User: The target is a phycobilisome protein from Cyanobacteriota.

Target sequence: MLSRARKLGIEAEGRYAAESELVFWEEYAASFALRREAYRHLRAAEKQIVEQTQAKLAALYPKFFQQGNQDLSTKWKTDTLRVLRHCATAVLTADSDRFRENFLVWFQTLMQAFAMQEQCNRTYELLQTEVKRLLPPAEATLVCEALELSRQILGETAQR

Starting minibinder: SKEEREELLKALTAIFDVLYEYILNPSKEKEEYVEKQIKKIKDKEVKKELEEFWEDFKEWMGS

Folding the sequences together gives this model.
Amino acid sequence: MLSRARKLGIEAEGRYAAESELVFWEEYAASFALRREAYRHLRAAEKQIVEQTQAKLAALYPKFFQQGNQDLSTKWKTDTLRVLRHCATAVLTADSDRFRENFLVWFQTLMQAFAMQEQCNRTYELLQTEVKRLLPPAEATLVCEALELSRQILGETAQR
Amino acid sequence: SKEEREELLKALTAIFDVLYEYILNPSKEKEEYVEKQIKKIKDKEVKKELEEFWEDFKEWMGS
């Protein structure tokens, strides 16, 4: 939605706004209160969501945080917090296109380089379960849309 | 008015574009840019909401 606003702003330069530009503004304004509350609730629940997800991943997949002799739990937590905060921003701005293009595609390259696609699939699947448990349904829907995009892109198996 | 809506859209676009870069690389320059864009907003209620959001966003991203 933010990328659409930028495109509409460029096309409207030096002319009257089209009906589609006015509709965009009305739709965003109507959803802003919900998006702001989703952002605030996600921020408030961040620690609980991440810690519960980490605990459940360790229980379901005993070697999830092991790569050889290395413990990946701290790196996983740092990466997961970063993605979650980008998700919150994408929900607030209604701009999943920017989220995908500016962050997820770049981060996908890192996850492929570290062969973390399986871990990403499990992580972003279980994060959605936790969000649905903790947030009101309408807010959880918005957040899970961003998390499912994250799962699809970060968990994508590289083809050779 | 239409002009006020267009100016608000431009300000929101400029602010939200920087949010994604700020998460990746926080900087005082980006903070000053966002604060400048918020200052341009004429609608007092929207301006207040964005000021509160921005302070919360900075706090969260720095934690």

Advisor: Every structure and outcome here is a computed prediction, with no binding measurements behind it.

User: What do Y20Q and I23Q do in the binder's first helix?

Advisor: Y20 lies against target T89, R98 and F99 and hydrogen-bonds to T93 and the A90 and D95 backbone, while I23 touches target H86 and T89. The pair is predicted to boost binding greatly and becomes the parent sequence. Q20 rests on R98 and bonds to the F99 backbone, and Q23 bonds to T89 and the R85 backbone. Flexible amides may suit this polar patch, though neither change is tested alone.

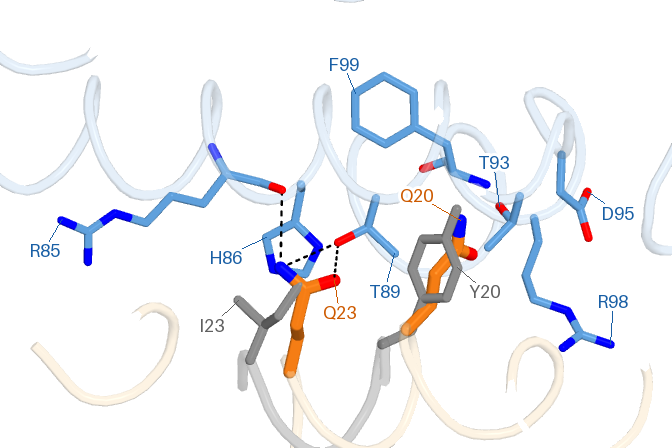
Y20Q and I23Q near target R85, T89, R98 and F99, with old side chains gray, new ones orange and target residues blue. Here and below, any dashes link polar atoms that lie close in one sampled model; the discussion ignores those that don't recur across predictions.

User: What about K36E in helix 2, with D56E and F57H in helix 3?

Advisor: K36 has no lasting target contact, D56 forms a salt bridge with target R43, and F57 grazes target Y39 and T89. This design comes out ahead in the prediction and is carried forward. E36 stays off the interface, E56 pairs with target R36 and R40, and H57 hydrogen-bonds to Y39. The longer acid and the polar ring could both contribute.

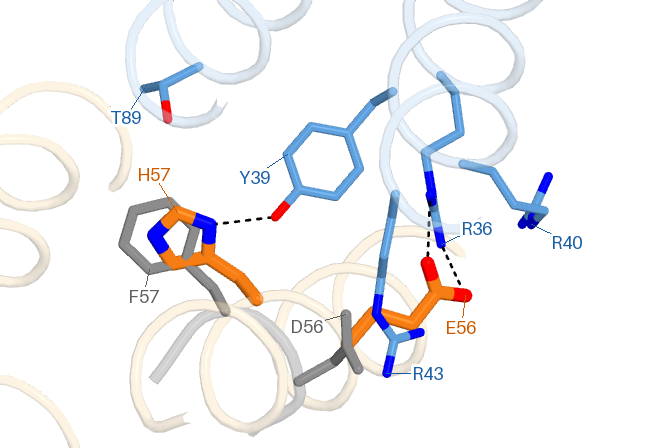
D56E and F57H beside target R36, Y39, R40 and R43.

User: How do F16L and D17L fare?

Advisor: F16 sits against target L2, Y28 and T93, and D17 pairs with target R6 and R98. Predicted binding is about the same, so the parent sequence stays. L16 keeps the ring's partners, while L17 merely touches R98. Binder E21 picks up a salt bridge to R98, perhaps offsetting the lost charge.

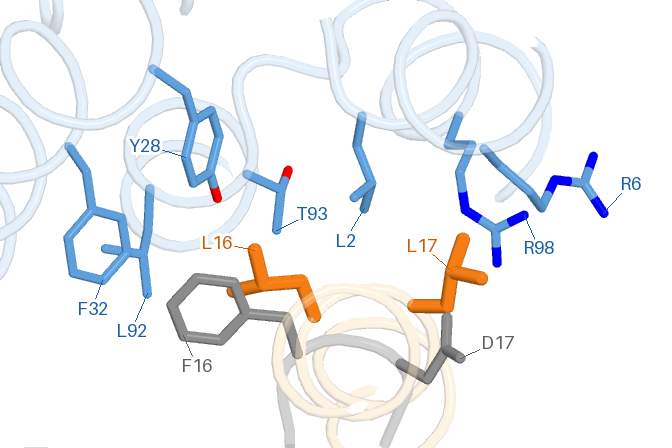
F16L and D17L among target L2, R6, Y28, T93 and R98.

User: And E6Y with L19G?

Advisor: Binder E6 lies near a like charge, target E21, and L19 touches target T89. The pair is computed to be strongly unfavorable and is dropped. Y6 only skims target I10 and A12, and G19 loses contact. Glycine removes packing and tends to loosen helices, which may outweigh any relief from repulsion.

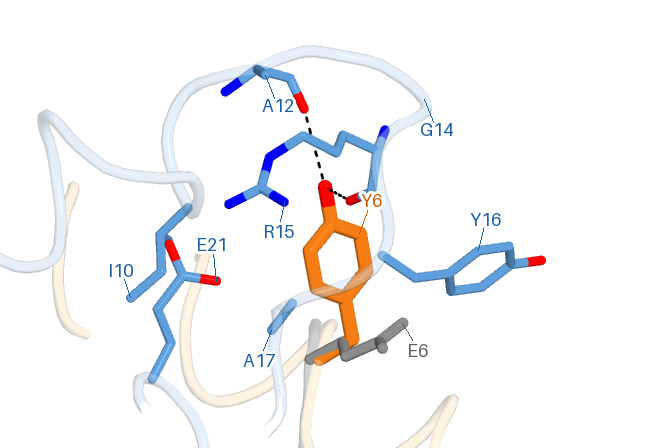
E6Y near target I10, A12 and E21.

User: What if F16L comes with E49R?

Advisor: F16 touches target L2, Y28 and T93, while E49, in helix 3, lies against target F32 and pairs with R36 and R40. These changes are predicted to diminish binding and are not kept. L16 now reaches only L2, and R49 has no stable partner. Since F16L was tolerated earlier, a positive charge facing arginines is the likelier cause.

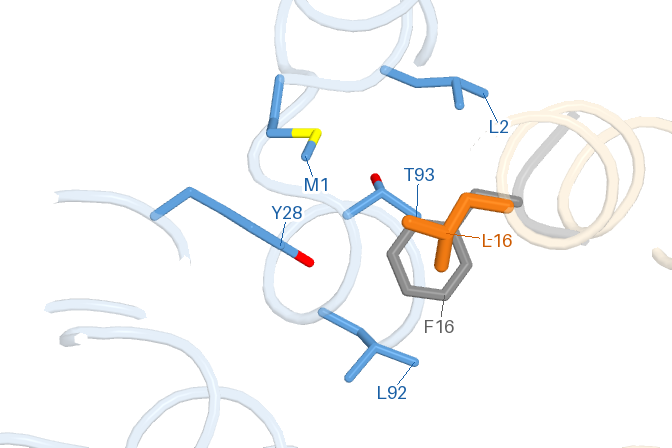
F16L with target L2, Y28 and T93.

User: What happens with L9F and L12I?

Advisor: In helix 1, L9 touches target E21 and L12 touches target W25. The result is computed to be favorable and becomes the parent sequence. F9 settles against L22 and W25, I12 keeps W25, and binder E6 no longer crowds target E21. The aromatic ring plausibly covers this hydrophobic patch better.

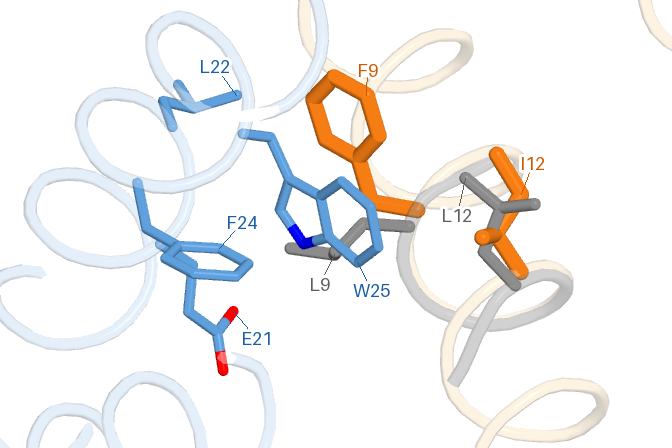
L9F and L12I beside target E21, L22 and W25.

User: How about D17Y and W60Q?

Advisor: D17 pairs with target R6 and R98. W60, in helix 3, nestles among target Y39, L42, R43, E46, R85 and A88, hydrogen-bonding to E46 and the R85 backbone. The design falls far behind in the prediction and is discarded. The model cannot place it reliably, so its contacts are unknown. D17 was replaced before without evident cost, which casts suspicion on losing tryptophan, though Y17 may also interfere.

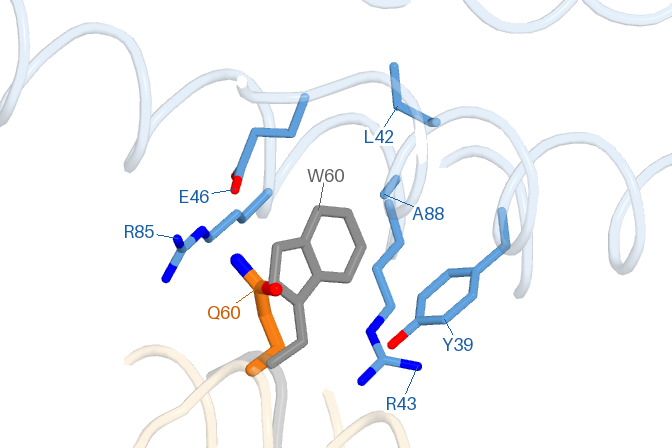
W60Q laid onto the earlier design's pose, with target Y39, L42, E46 and R85.

User: What do K44E and H57M do?

Advisor: K44, in helix 3, has no regular target partner, while H57 hydrogen-bonds to target Y39. Together they are predicted to diminish binding sharply, so the parent sequence stands. E44 also stays off the target, and M57 just brushes Y39 and T89. The missing hydrogen bond may matter, as may the lost salt bridge from binder E56 to target R36.

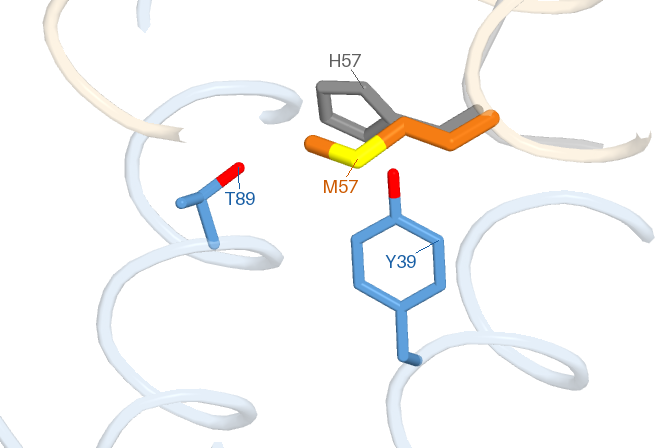
H57M beside target Y39 and T89.

User: And F16W with H57Q?

Advisor: F16 rests against target L2, Y28 and T93, and H57 bonds to target Y39. This combination is computed to be very unfavorable and is set aside. W16 adds target M1 and L92 and a hydrogen bond to Y28, and Q57 still bonds to Y39. However, binder I12, E49 and F53 lose packing, so the larger ring may disturb the fit. A bond to Y39 seems insufficient by itself.

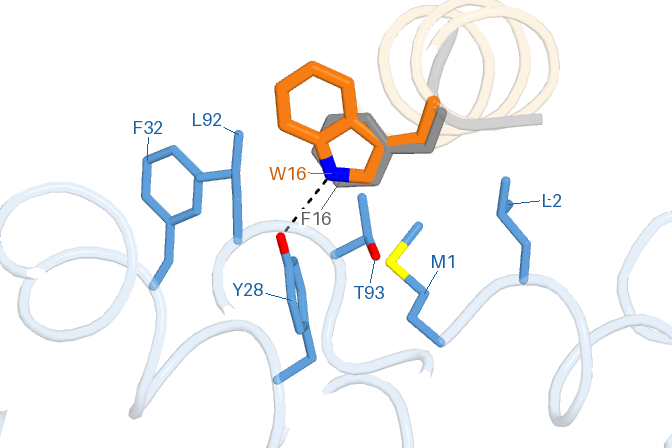
W16 from the F16W change, among target M1, L2, Y28, L92 and T93.

User: How do L24I and E56H compare?

Advisor: L24, in helix 1, touches target H86, and E56 pairs with target R36, R40 and R43. The design comes out behind in the prediction and is not adopted. I24 keeps H86, but H56 only leans on R43, and binder E59 loses its salt bridge there too. Weaker charge pairing is the probable reason.

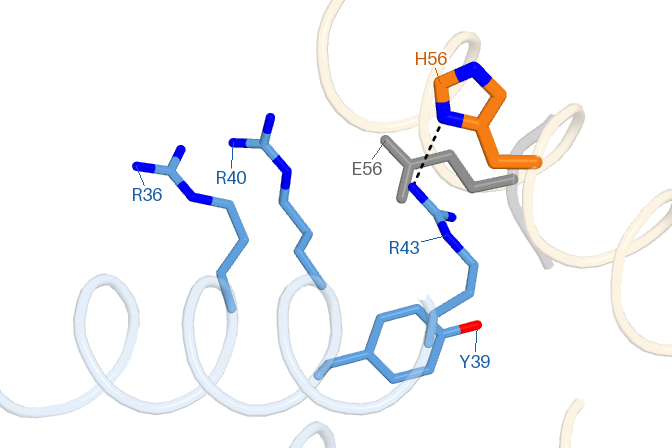
E56H facing target R36, R40 and R43.

User: What about D17E and F53Y?

Advisor: D17 bridges target R6 and R98, and F53, in helix 3, lies against target R36, Y39 and L92. The pair is computed to be unfavorable, leaving the parent sequence in place. E17 keeps only R6, and Y53 retains the same neighbors. Its hydroxyl may be awkward to bury, but the contacts do not settle the cause.

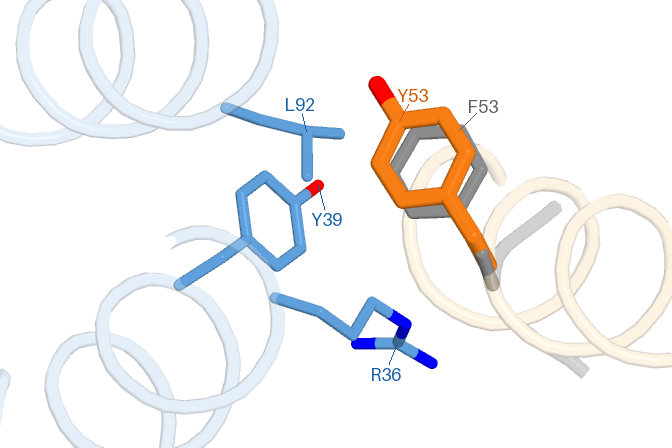
F53Y with target R36, Y39 and L92.

User: What comes of E6L and G62N?

Advisor: Binder E6 only grazes target A18, and G62, late in helix 3, has no lasting contact. These changes are predicted to boost binding and form the new parent sequence. L6 meets target L22, and binder R5 gains a salt bridge to target E26, while N62 stays off the interface. Leucine probably extends the hydrophobic contact near an acidic surface.

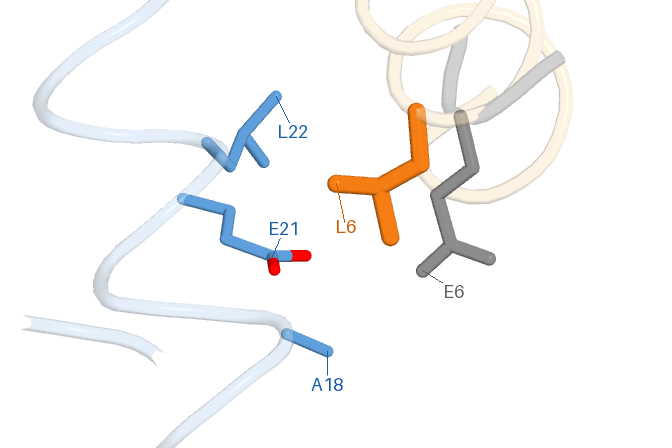
E6L beside target A18, E21 and L22.

User: And A11L with E49V?

Advisor: A11, in helix 1, is off the interface, while E49 touches target F32 and pairs with R36 and R40. The prediction is roughly level, and neither change is kept. L11 finds no partner, and V49 retains F32. Binder E52 now pairs with R36 and E56 with R40, so neighboring acids may cover for E49.

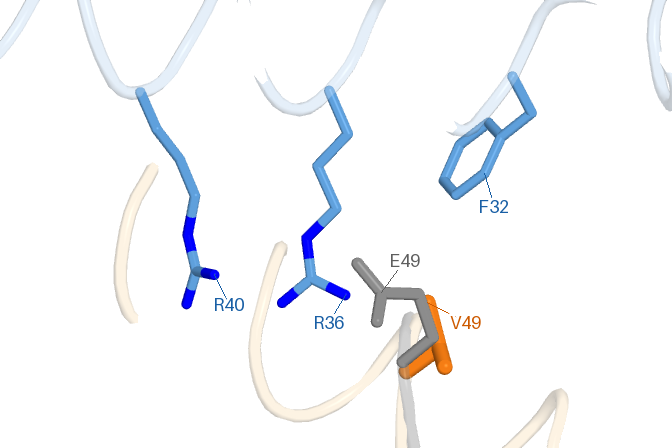
E49V near target F32, R36 and R40.

User: What do R5K and Y33F do?

Advisor: Binder R5 touches target L22 and pairs with E26, while Y33, in helix 2, has no steady partner. Computed binding hardly moves, so the parent sequence is retained. K5 reproduces the arginine's contacts and F33 stays off the target, suggesting that either positive side chain serves.

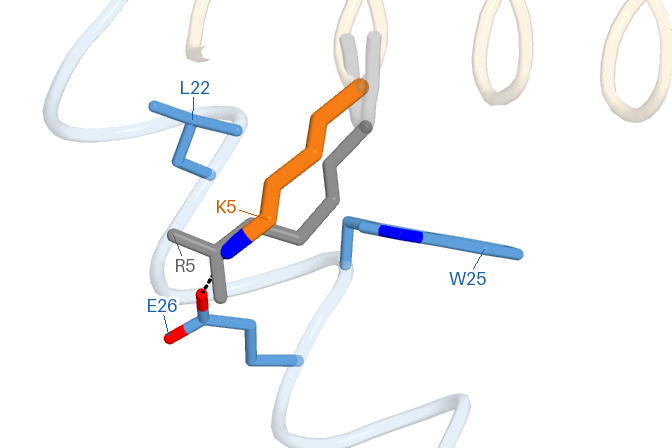
R5K with target L22, W25 and E26.

User: How about L19F, E49R and E56D together?

Advisor: L19 skims target T89, L92 and T93. E49 pairs with target R36 and R40, and E56 with R36 and R43. The design lands far behind in the prediction and is dropped. F19 touches L92, R49 loses contact, and the shorter D56 holds only R43. The arginine cluster is probably left poorly matched, although binder F16 also slips off target Y28 and T93.

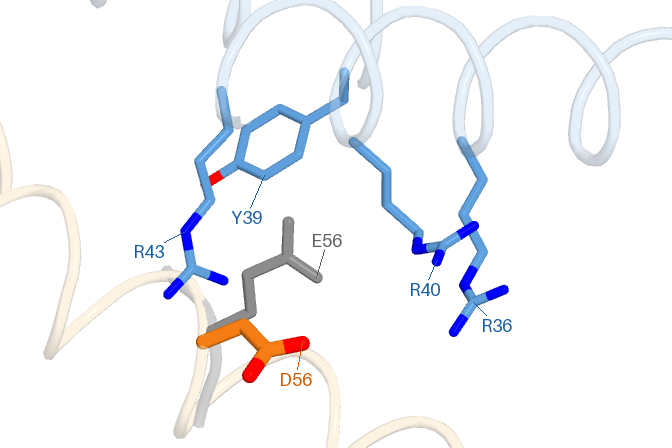
E56D facing target R36, Y39, R40 and R43.

User: What about F16W, E21T and W60Y?

Advisor: F16 touches target L2, Y28 and T93, binder E21 brushes target N102, and W60 fills the pocket between target Y39 and R85. The set is predicted to diminish binding and is not carried forward. W16 bonds to Y28 but leaves L2, and T21 has no partner. Y60 keeps the hydrogen bonds yet misses L42 and A88, so it may underfill the pocket, though blame cannot be assigned to one change.

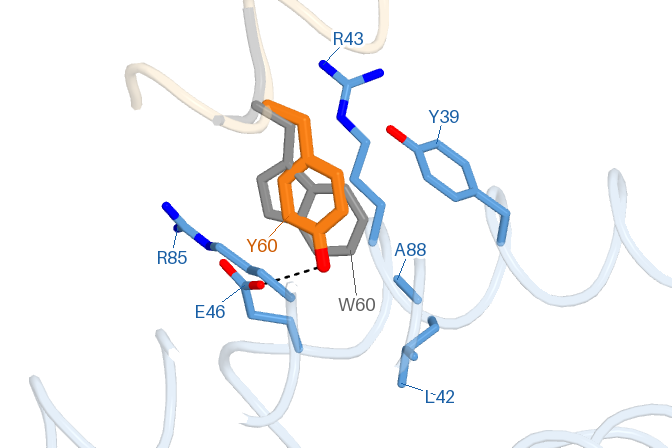
W60Y among target Y39, L42, E46, R85 and A88.

User: And W60Y with E49P?

Advisor: W60 reaches target L42 and A88 in that pocket, and E49 engages target F32, R36 and R40. This pair is computed to be highly unfavorable, and the parent sequence stays. Y60 again misses L42 and A88, while P49 scarcely meets R36. Proline may distort helix 3, consistent with binder F53 and E56 also losing packing.

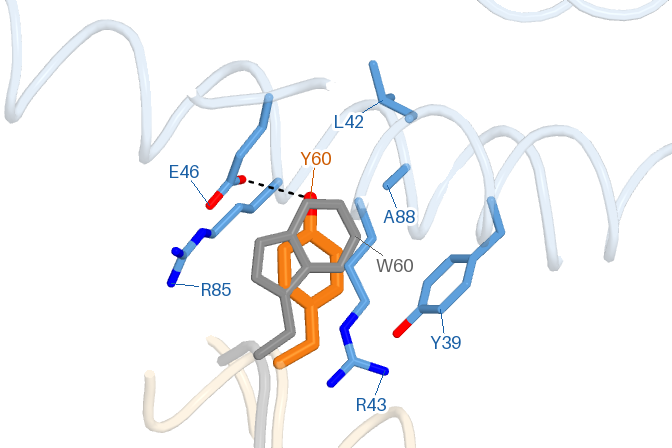
W60Y with target Y39, L42, R43, E46, R85 and A88.

User: Which design is best overall?

Advisor: The one carrying E6L, L9F, L12I, Y20Q, I23Q, K36E, D56E, F57H and G62N comes out far ahead of the start, with a confidently predicted interface.

Its sequence is: SKEERLELFKAITAIFDVLQEYQLNPSKEKEEYVEEQIKKIKDKEVKKELEEFWEEHKEWMNS

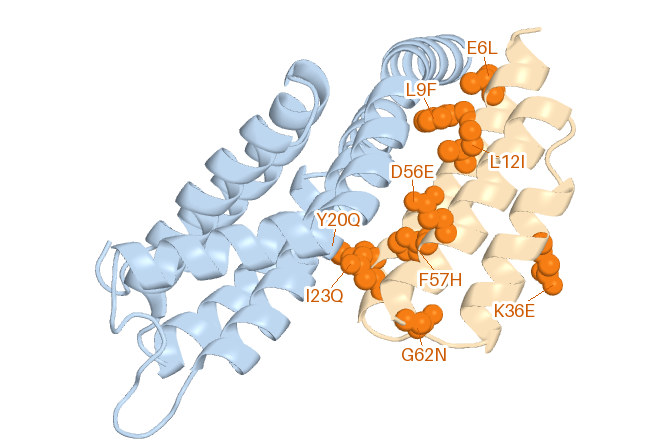
The final complex, with the target pale blue, the binder pale orange and side chains that differ from the start as orange spheres.

User: What does this target want from a binder?

Advisor: On helix 1, the predictions favor hydrophobic L6, F9 and I12 against target L22 and W25, with a positive residue at 5 for target E26. They favor F16 near target Y28, where leucine can be tolerated, and glutamines at 20 and 23 for the polar patch around target T89 and R98. D17 pairs with target R6 and R98 but appears replaceable.

On helix 3, they favor W60 in the pocket by target L42 and A88, F53 and H57 beside target Y39, and acids facing target R36, R40 and R43, especially glutamate at 56.

Because the changes come in groups, individual effects remain inferences. Still, the predictions argue against arginine at 49, tryptophan at 16, smaller residues at 60, replacing H57, and glycine or proline in the middle of the contacting helices.